# Side-chain changes in a minibinder against a CBS-domain protein

A phenylalanine, one helical turn from another, marked the binding site on the target, a putative signal-transduction protein with CBS domains from Alphaproteobacteria. The binder was a helical minibinder of 83 residues. All structures and binding outcomes here were computed, and none was checked by experiment.

Target sequence: MNQSFFLPVREVMTRDPQRIDGMATVREALARMENRGISSLVVDRRDERDEFGLLLAADIAREAIGKNRPLSRTNIYEIMTKPAPTVDAEMNIKYAVRFMSQFGMSHCLVLDNRDLVGLVTLRDMTIHYLREAEGR

Starting binder: MKLEEFMKFLELLKEDKNKKNKEKVIQILGVGYYFAENLSYMEEKGEKPTETAKNKFKYFVKLVKKTYPEDSEVIKKLKELEK

Computed backbone of the complex, before any changes:
Amino acid sequence: MNQSFFLPVREVMTRDPQRIDGMATVREALARMENRGISSLVVDRRDERDEFGLLLAADIAREAIGKNRPLSRTNIYEIMTKPAPTVDAEMNIKYAVRFMSQFGMSHCLVLDNRDLVGLVTLRDMTIHYLREAEGR
Amino acid sequence: MKLEEFMKFLELLKEDKNKKNKEKVIQILGVGYYFAENLSYMEEKGEKPTETAKNKFKYFVKLVKKTYPEDSEVIKKLKELEK
Repeated sequence: MNQSFFLPVREVMTRDPQRIDGMATVREALARMENRGISSLVVDRRDERDEFGLLLAADIAREAIGKNRPLSRTNIYEIMTKPAPTVDAEMNIKYAVRFMSQFGMSHCLVLDNRDLVGLVTLRDMTIHYLREAEGR
Repeated sequence: MKLEEFMKFLELLKEDKNKKNKEKVIQILGVGYYFAENLSYMEEKGEKPTETAKNKFKYFVKLVKKTYPEDSEVIKKLKELEK
């Protein structure tokens, strides 16, 4: 067995990421992030044919606060990333990290087929990779 | 299909400068890299694609076709790749 071990995204993902409706306001999104102690939300797809979105606290900072947009009157769909970047639950984190790094992404949704099963960050994948490489 | 040819197609998608496609291309590439991982393993082992890998390729194709018009160079090259 080589020193490169297989570690799928599903082993390091956050299950049950917090979700929000795209018609919610940025103020509502920030309240959710504060109340839950999180910096990211999955934006629900409108129907089975639609794609999920992703909203980060950094997006709000850049696109709403930084542009003096009224938080109570700006909807999430106006500033979210859609379609959200995704990786497969069974993808080797080595390649998921490469993909995310290449495009400067800190967060990706995790899908199994078209089902949302989690969310990953570069930080979490790096920590778990080190842990597995050290046999912990 | 050969991993090298598939990777060349992914590089073509990465070169798309249309900002309207940016997020869609990133989504497509996420699926594509997973399929490439499966292709690499199968070429190394001399095995046929699994049903899961075939389904991921079908989804990849669907995403590309939703993003690019039928008469585009991208779709033309995709059809060559499907052969």

The binder's second helix lay against target Phe99, Phe103 and Pro83, while its third reached Asp88, Glu51 and Arg114. Each mutant was made from, and compared with, the best design so far, called the template. All changes were in the binder.

## The phenylalanine pair and the rim

The first mutant was L29F+T52K. Leu29, in the second helix, rested on target Phe103, while Thr52, in the third, had no lasting partner. Predicted affinity went up, and this became the template. Phe29 reached both Phe99 and Phe103, and Lys52 formed a salt bridge with target Asp88. Binder Lys14 and Tyr33 gained contacts with Gln102 and Arg98, respectively, while Lys66 lost its bridge to Glu51. Broader aromatic packing or the new charge pair could have been responsible.

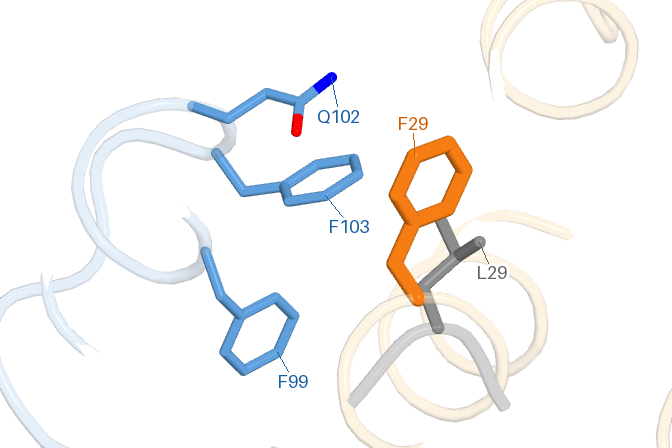
L29F near Phe99, Gln102 and Phe103, with the old side chain gray, the new one orange and target residues blue. In every panel, a dashed line is a polar contact in that particular model; the text follows the consensus of the predictions, so the two can differ.

E23Q+K52G altered Glu23, which lay against target Lys82 and Pro83, and Lys52, which paired with Asp88. Modelled association was about on par with the template, which was kept. Gln23 touched Thr81 and Pro83, Gly52 had no partner, and binder Gln27 left Pro83. Binder Lys56 also lost its bridge to Asp88, so charge pairing there seemed dispensable, unless Gln23 compensated.

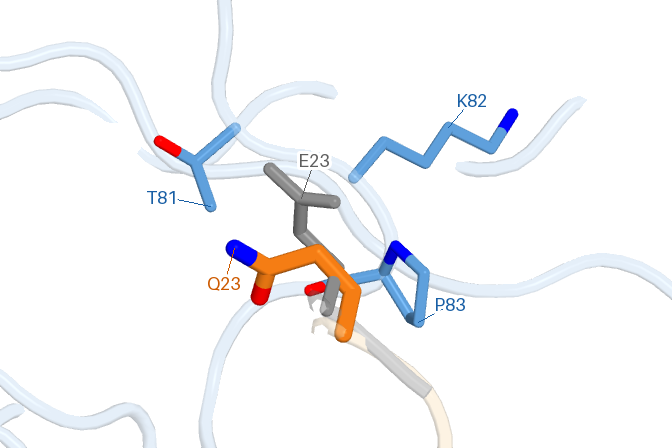
E23Q beside target Thr81, Lys82 and Pro83.

## The hydrophobic patch around Met105

I26L changed a second-helix isoleucine nestled against target Phe99, Phe103 and Met105. The binder was predicted to stick far less tightly, and the change was dropped. No reliable binding arrangement emerged. Leucine matches isoleucine in size but branches one carbon farther from the backbone, suggesting that this patch was sensitive to shape.

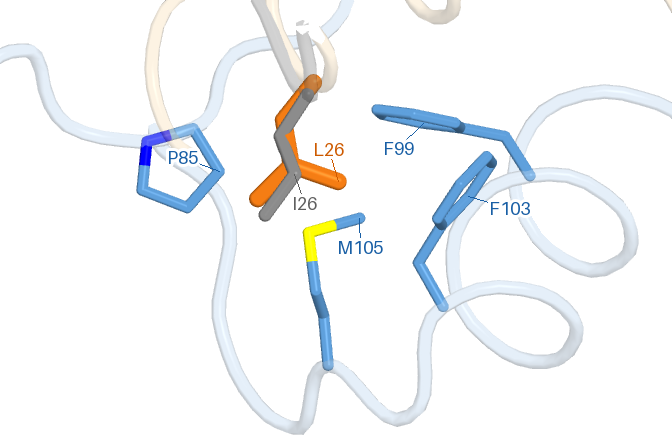
I26L with target Pro85, Phe99, Phe103 and Met105.

I26V+K56M changed the same isoleucine along with Lys56, the third-helix residue bridged to target Asp88. Predicted affinity was compromised, and the template stayed. Val26 kept the patch contacts and added Pro85, but Met56 only grazed Asp88, and binder Glu23 came away from Lys82 and Pro83. The smaller valine, the missing charge or both may have been the cause.

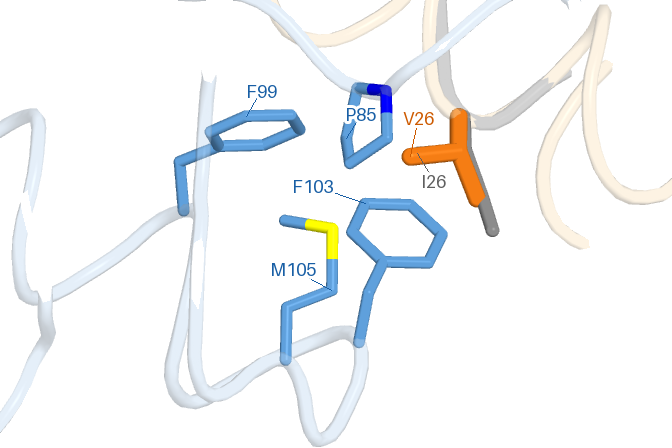
I26V amid target Pro85, Phe99, Phe103 and Met105.

I26T again replaced the isoleucine on target Phe99, Phe103 and Met105. In predicted binding, the advantage went to the template. Thr26 touched the same residues, perhaps because it branches at the beta carbon like isoleucine and valine. It is smaller than isoleucine, however, and its hydroxyl probably suited these nonpolar surroundings poorly.

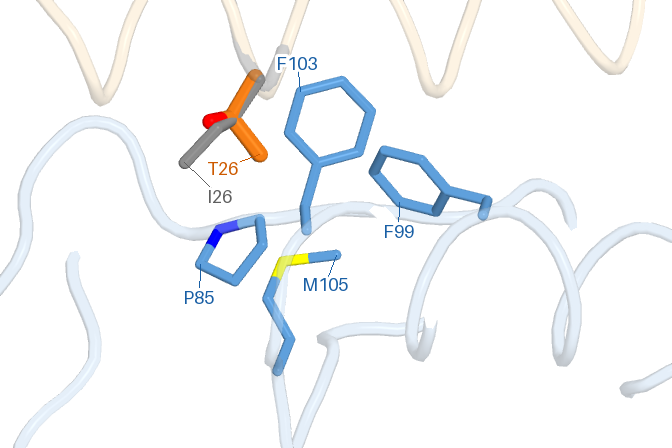
I26T facing target Pro85, Phe99, Phe103 and Met105.

## The edge at Glu51 and Arg114

Y59K replaced a third-helix tyrosine that only brushed target Glu51 in this template. Predicted affinity went down, and the tyrosine was retained. Lys59 found no stable partner, and binder Lys52 and Lys56 both lost their bridges to Asp88. Those bridges had vanished before without an evident cost, so losing the ring or adding positive charge near target Arg114 may have mattered more.

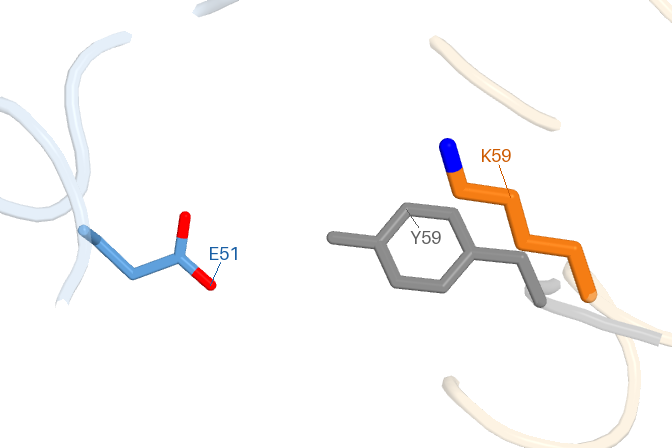
Y59K near target Glu51.

Y59W exchanged the same tyrosine, with its light touch on Glu51, for a larger ring. Computed association was roughly level with the template, which remained in place. Trp59 lay against target Arg114. An aromatic face can sit comfortably on arginine's flat, charged group, which might explain why tryptophan was tolerated better than lysine.

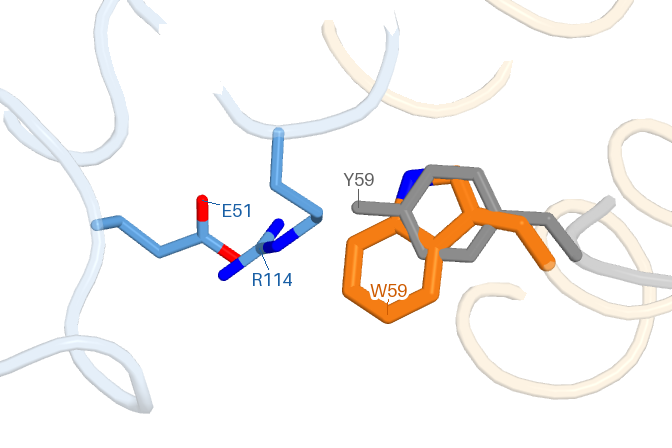
Y59W with target Glu51 and Arg114.

## The face from Asn92 to Phe103

F29A+E37L changed two second-helix residues. Phe29 covered target Phe99 and Phe103, while Glu37 hydrogen-bonded to the Asn92 backbone and leaned on Asn92 and Tyr95. The mutant was predicted to hold on far less tightly and was discarded. Its placement on the target was uncertain. Alanine removed the ring, and leucine's side chain cannot hydrogen-bond, so either loss could have unseated the helix.

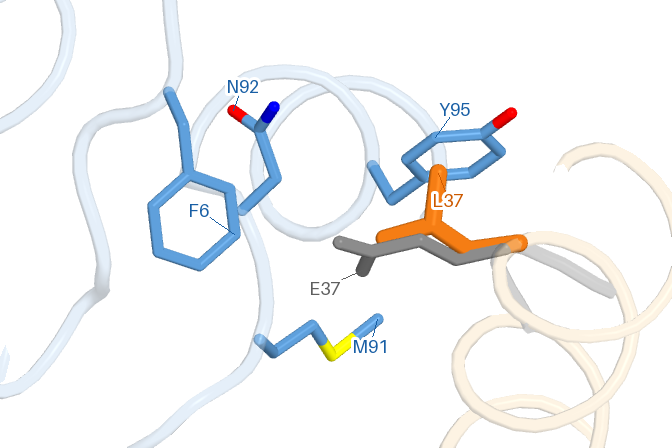
E37L near target Phe6, Met91, Asn92 and Tyr95, with the mutant laid onto the template's pose.

K22R+Y33F also fell in the second helix. Lys22 had no regular contact, whereas Tyr33 touched target Arg98, Phe99 and Gln102 and hydrogen-bonded to the last. Predicted affinity improved, making this the template. Arg22 hydrogen-bonded to the Phe103 backbone, and Phe33 stayed on Arg98 and Phe99. Binder Ile26 gained Pro85, while both Phe33 and Lys14 let go of Gln102. Arginine's reach may have helped, as may a less polar ring, but the effects were not separated.

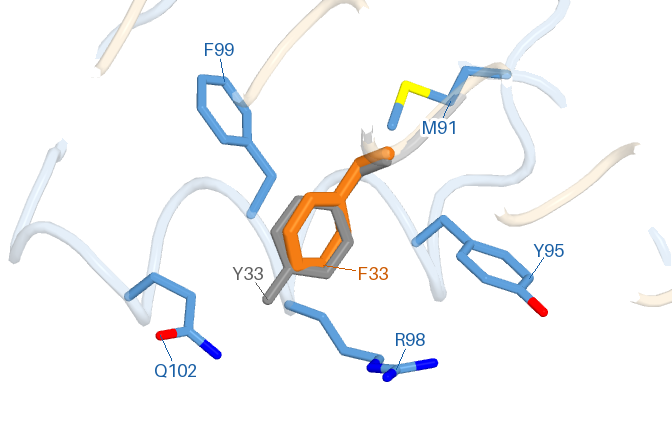
Y33F among target Met91, Tyr95, Arg98, Phe99 and Gln102.

In A36V+K62E, second-helix Ala36 just skimmed target Tyr95, and third-helix Lys62 had no steady partner. Predicted binding favored the template by a wide margin. The mutant could not be placed reliably. The old contacts offered little explanation, though valine might have crowded Tyr95, or the charge reversal might have been unfavorable near the target's acidic residues.

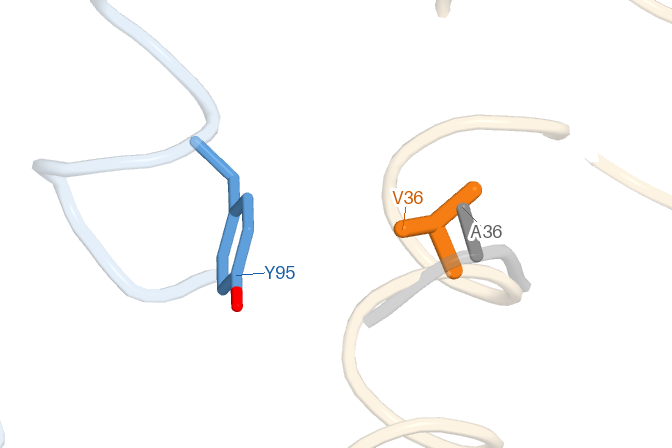
A36V next to target Tyr95.

F33K+E37S replaced the ring on target Arg98 and Phe99 and the glutamate on Asn92 and Tyr95. Predicted affinity fell sharply, and neither change was kept. The binder adopted a different pose, with Lys33 hydrogen-bonded to target Asn113 and Ser37 to Glu51. Lysine would probably be unwelcome beside Arg98, and serine was likely too short to reach the Asn92 backbone.

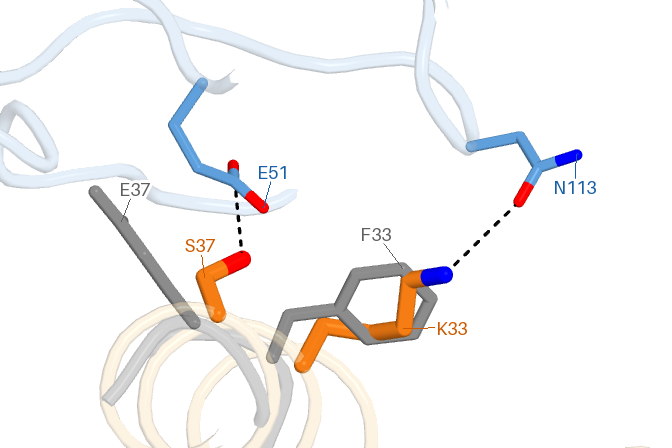
F33K+E37S with target Glu51 and Asn113, with the template binder laid onto the mutant's pose.

## The first helix, Arg114 and the loops around helix two

M7V+Y59K combined a change at first-helix Met7, which made no lasting target contact, with one at Tyr59, now hydrogen-bonded to target Arg114. Modelled association was strongly disfavored relative to the template, which stood. No dependable pose was found. Y59K alone had been unfavorable on an earlier template, but M7V might have added to the loss by disturbing the binder's fold.

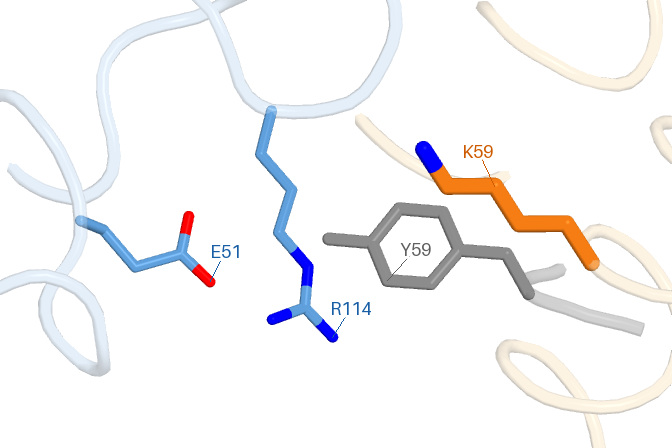
Y59K alongside target Glu51 and Arg114.

I26L was tried on the current template, where Ile26 touched target Pro85 as well as Phe99, Phe103 and Met105. The binder was expected to stick much less tightly, so isoleucine stayed. Again the complex was poorly defined, supporting the inference that branching mattered here.

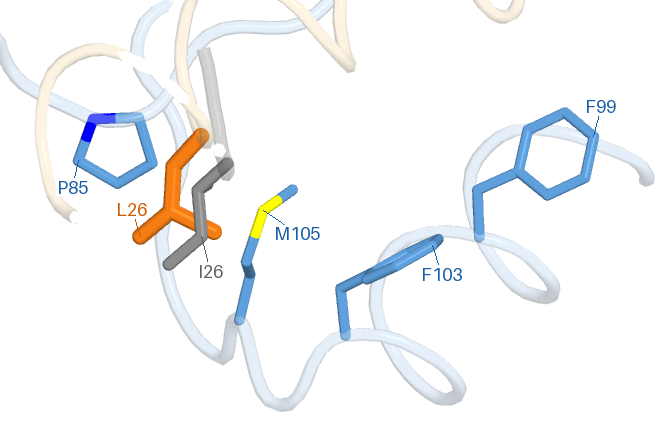
I26L beside target Pro85, Phe99, Phe103 and Met105.

K17M+K48P changed two loop lysines, neither in regular contact with the target. Computed affinity improved, and the mutant became the template. Met17 settled against target Phe103, while Pro48 made no lasting contact. Methionine's flexible, nonpolar chain plausibly extended the cover over that ring, although proline could have contributed by stiffening its loop.

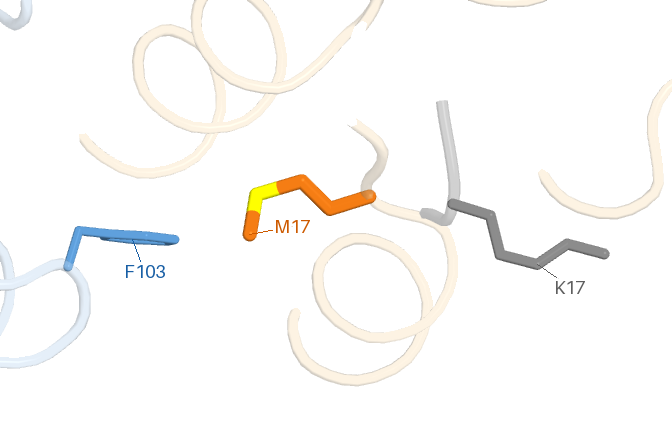
K17M near target Phe103, with the preceding template laid onto the mutant's pose.

## Along the second helix

K24I+I26W changed Lys24, which rested on target Pro83, and Ile26, on Pro85, Phe99, Phe103 and Met105. In predicted binding, the template came out far ahead. The mutant had no trustworthy placement. Tryptophan was probably too bulky for a patch that had not accommodated leucine, though K24I was never examined alone.

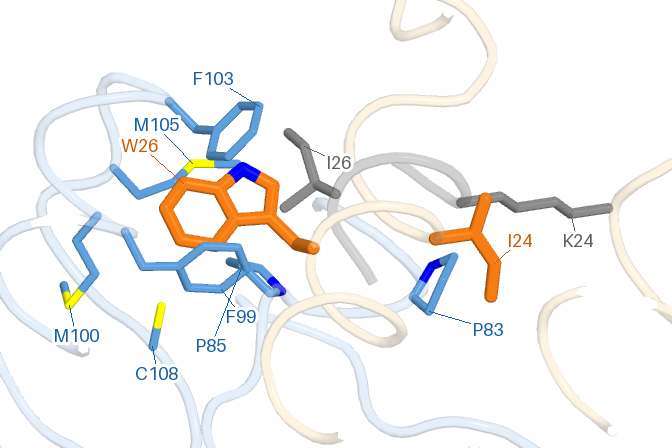
K24I+I26W with target Pro83, Pro85, Phe99, Met100, Phe103, Met105 and Cys108.

N38L replaced a second-helix asparagine with no steady target partner. Predicted affinity went up, and the change was kept. Leu38 had no partner either, while binder Lys14 lost a hydrogen bond to Gln102 and Glu23 lost contact with Lys82. The contacts did not explain the gain; leucine's greater preference for helices was one possibility.

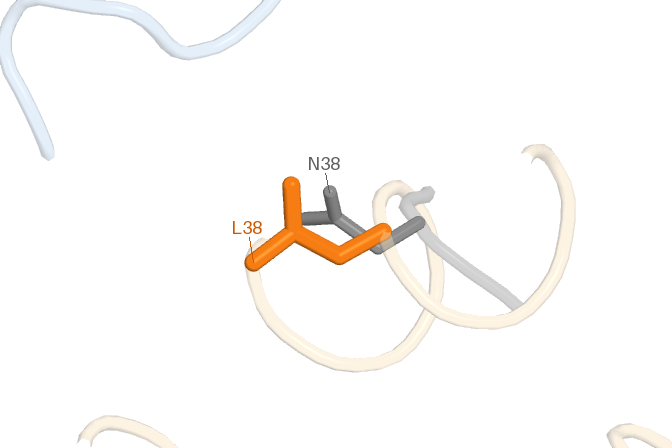
N38L, with no target residue close enough to be drawn.

## What the target favored

The best design carried K17M+K22R+L29F+Y33F+N38L+K48P+T52K. It had a confidently modelled interface and was predicted to bind far better than the starting binder.

Final binder: MKLEEFMKFLELLKEDMNKKNREKVIQIFGVGFYFAELLSYMEEKGEPPTEKAKNKFKYFVKLVKKTYPEDSEVIKKLKELEK

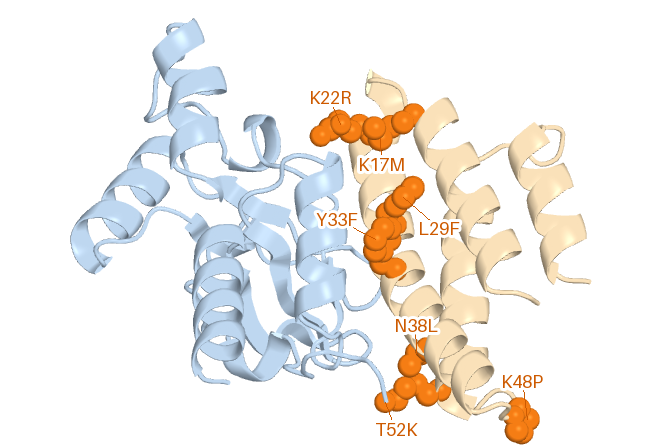
The final complex, with the target pale blue, the binder pale orange and side chains that differ from the start as orange spheres.

The predictions favored close nonpolar cover over target Phe99 and Phe103. Binder position 26 did best with isoleucine, which also reached Pro85 and Met105. The favored design surrounded it with Phe29, Phe33 and Met17, and added Arg22 to hydrogen-bond with the Phe103 backbone, although each of these arrived with a second change.

Farther out, the models supported a long hydrogen-bond acceptor, glutamate, at position 37 for the Asn92 backbone, and tyrosine or tryptophan at 59 beside Arg114. Binder Glu23, Lys24 and Gln27 stayed on Pro83, with Gln27 also bonded to Glu51, and Tyr34 lay on Asp88, Glu90 and Met91. Lys56 still paired with Asp88, though salt bridges there seemed less important.

The predictions argued against leucine or threonine at 26 and lysine at 59. On the weaker evidence of paired changes, they also discouraged valine or tryptophan at 26, removing the rings at 29 or 33, replacing Glu37, and combining A36V with K62E.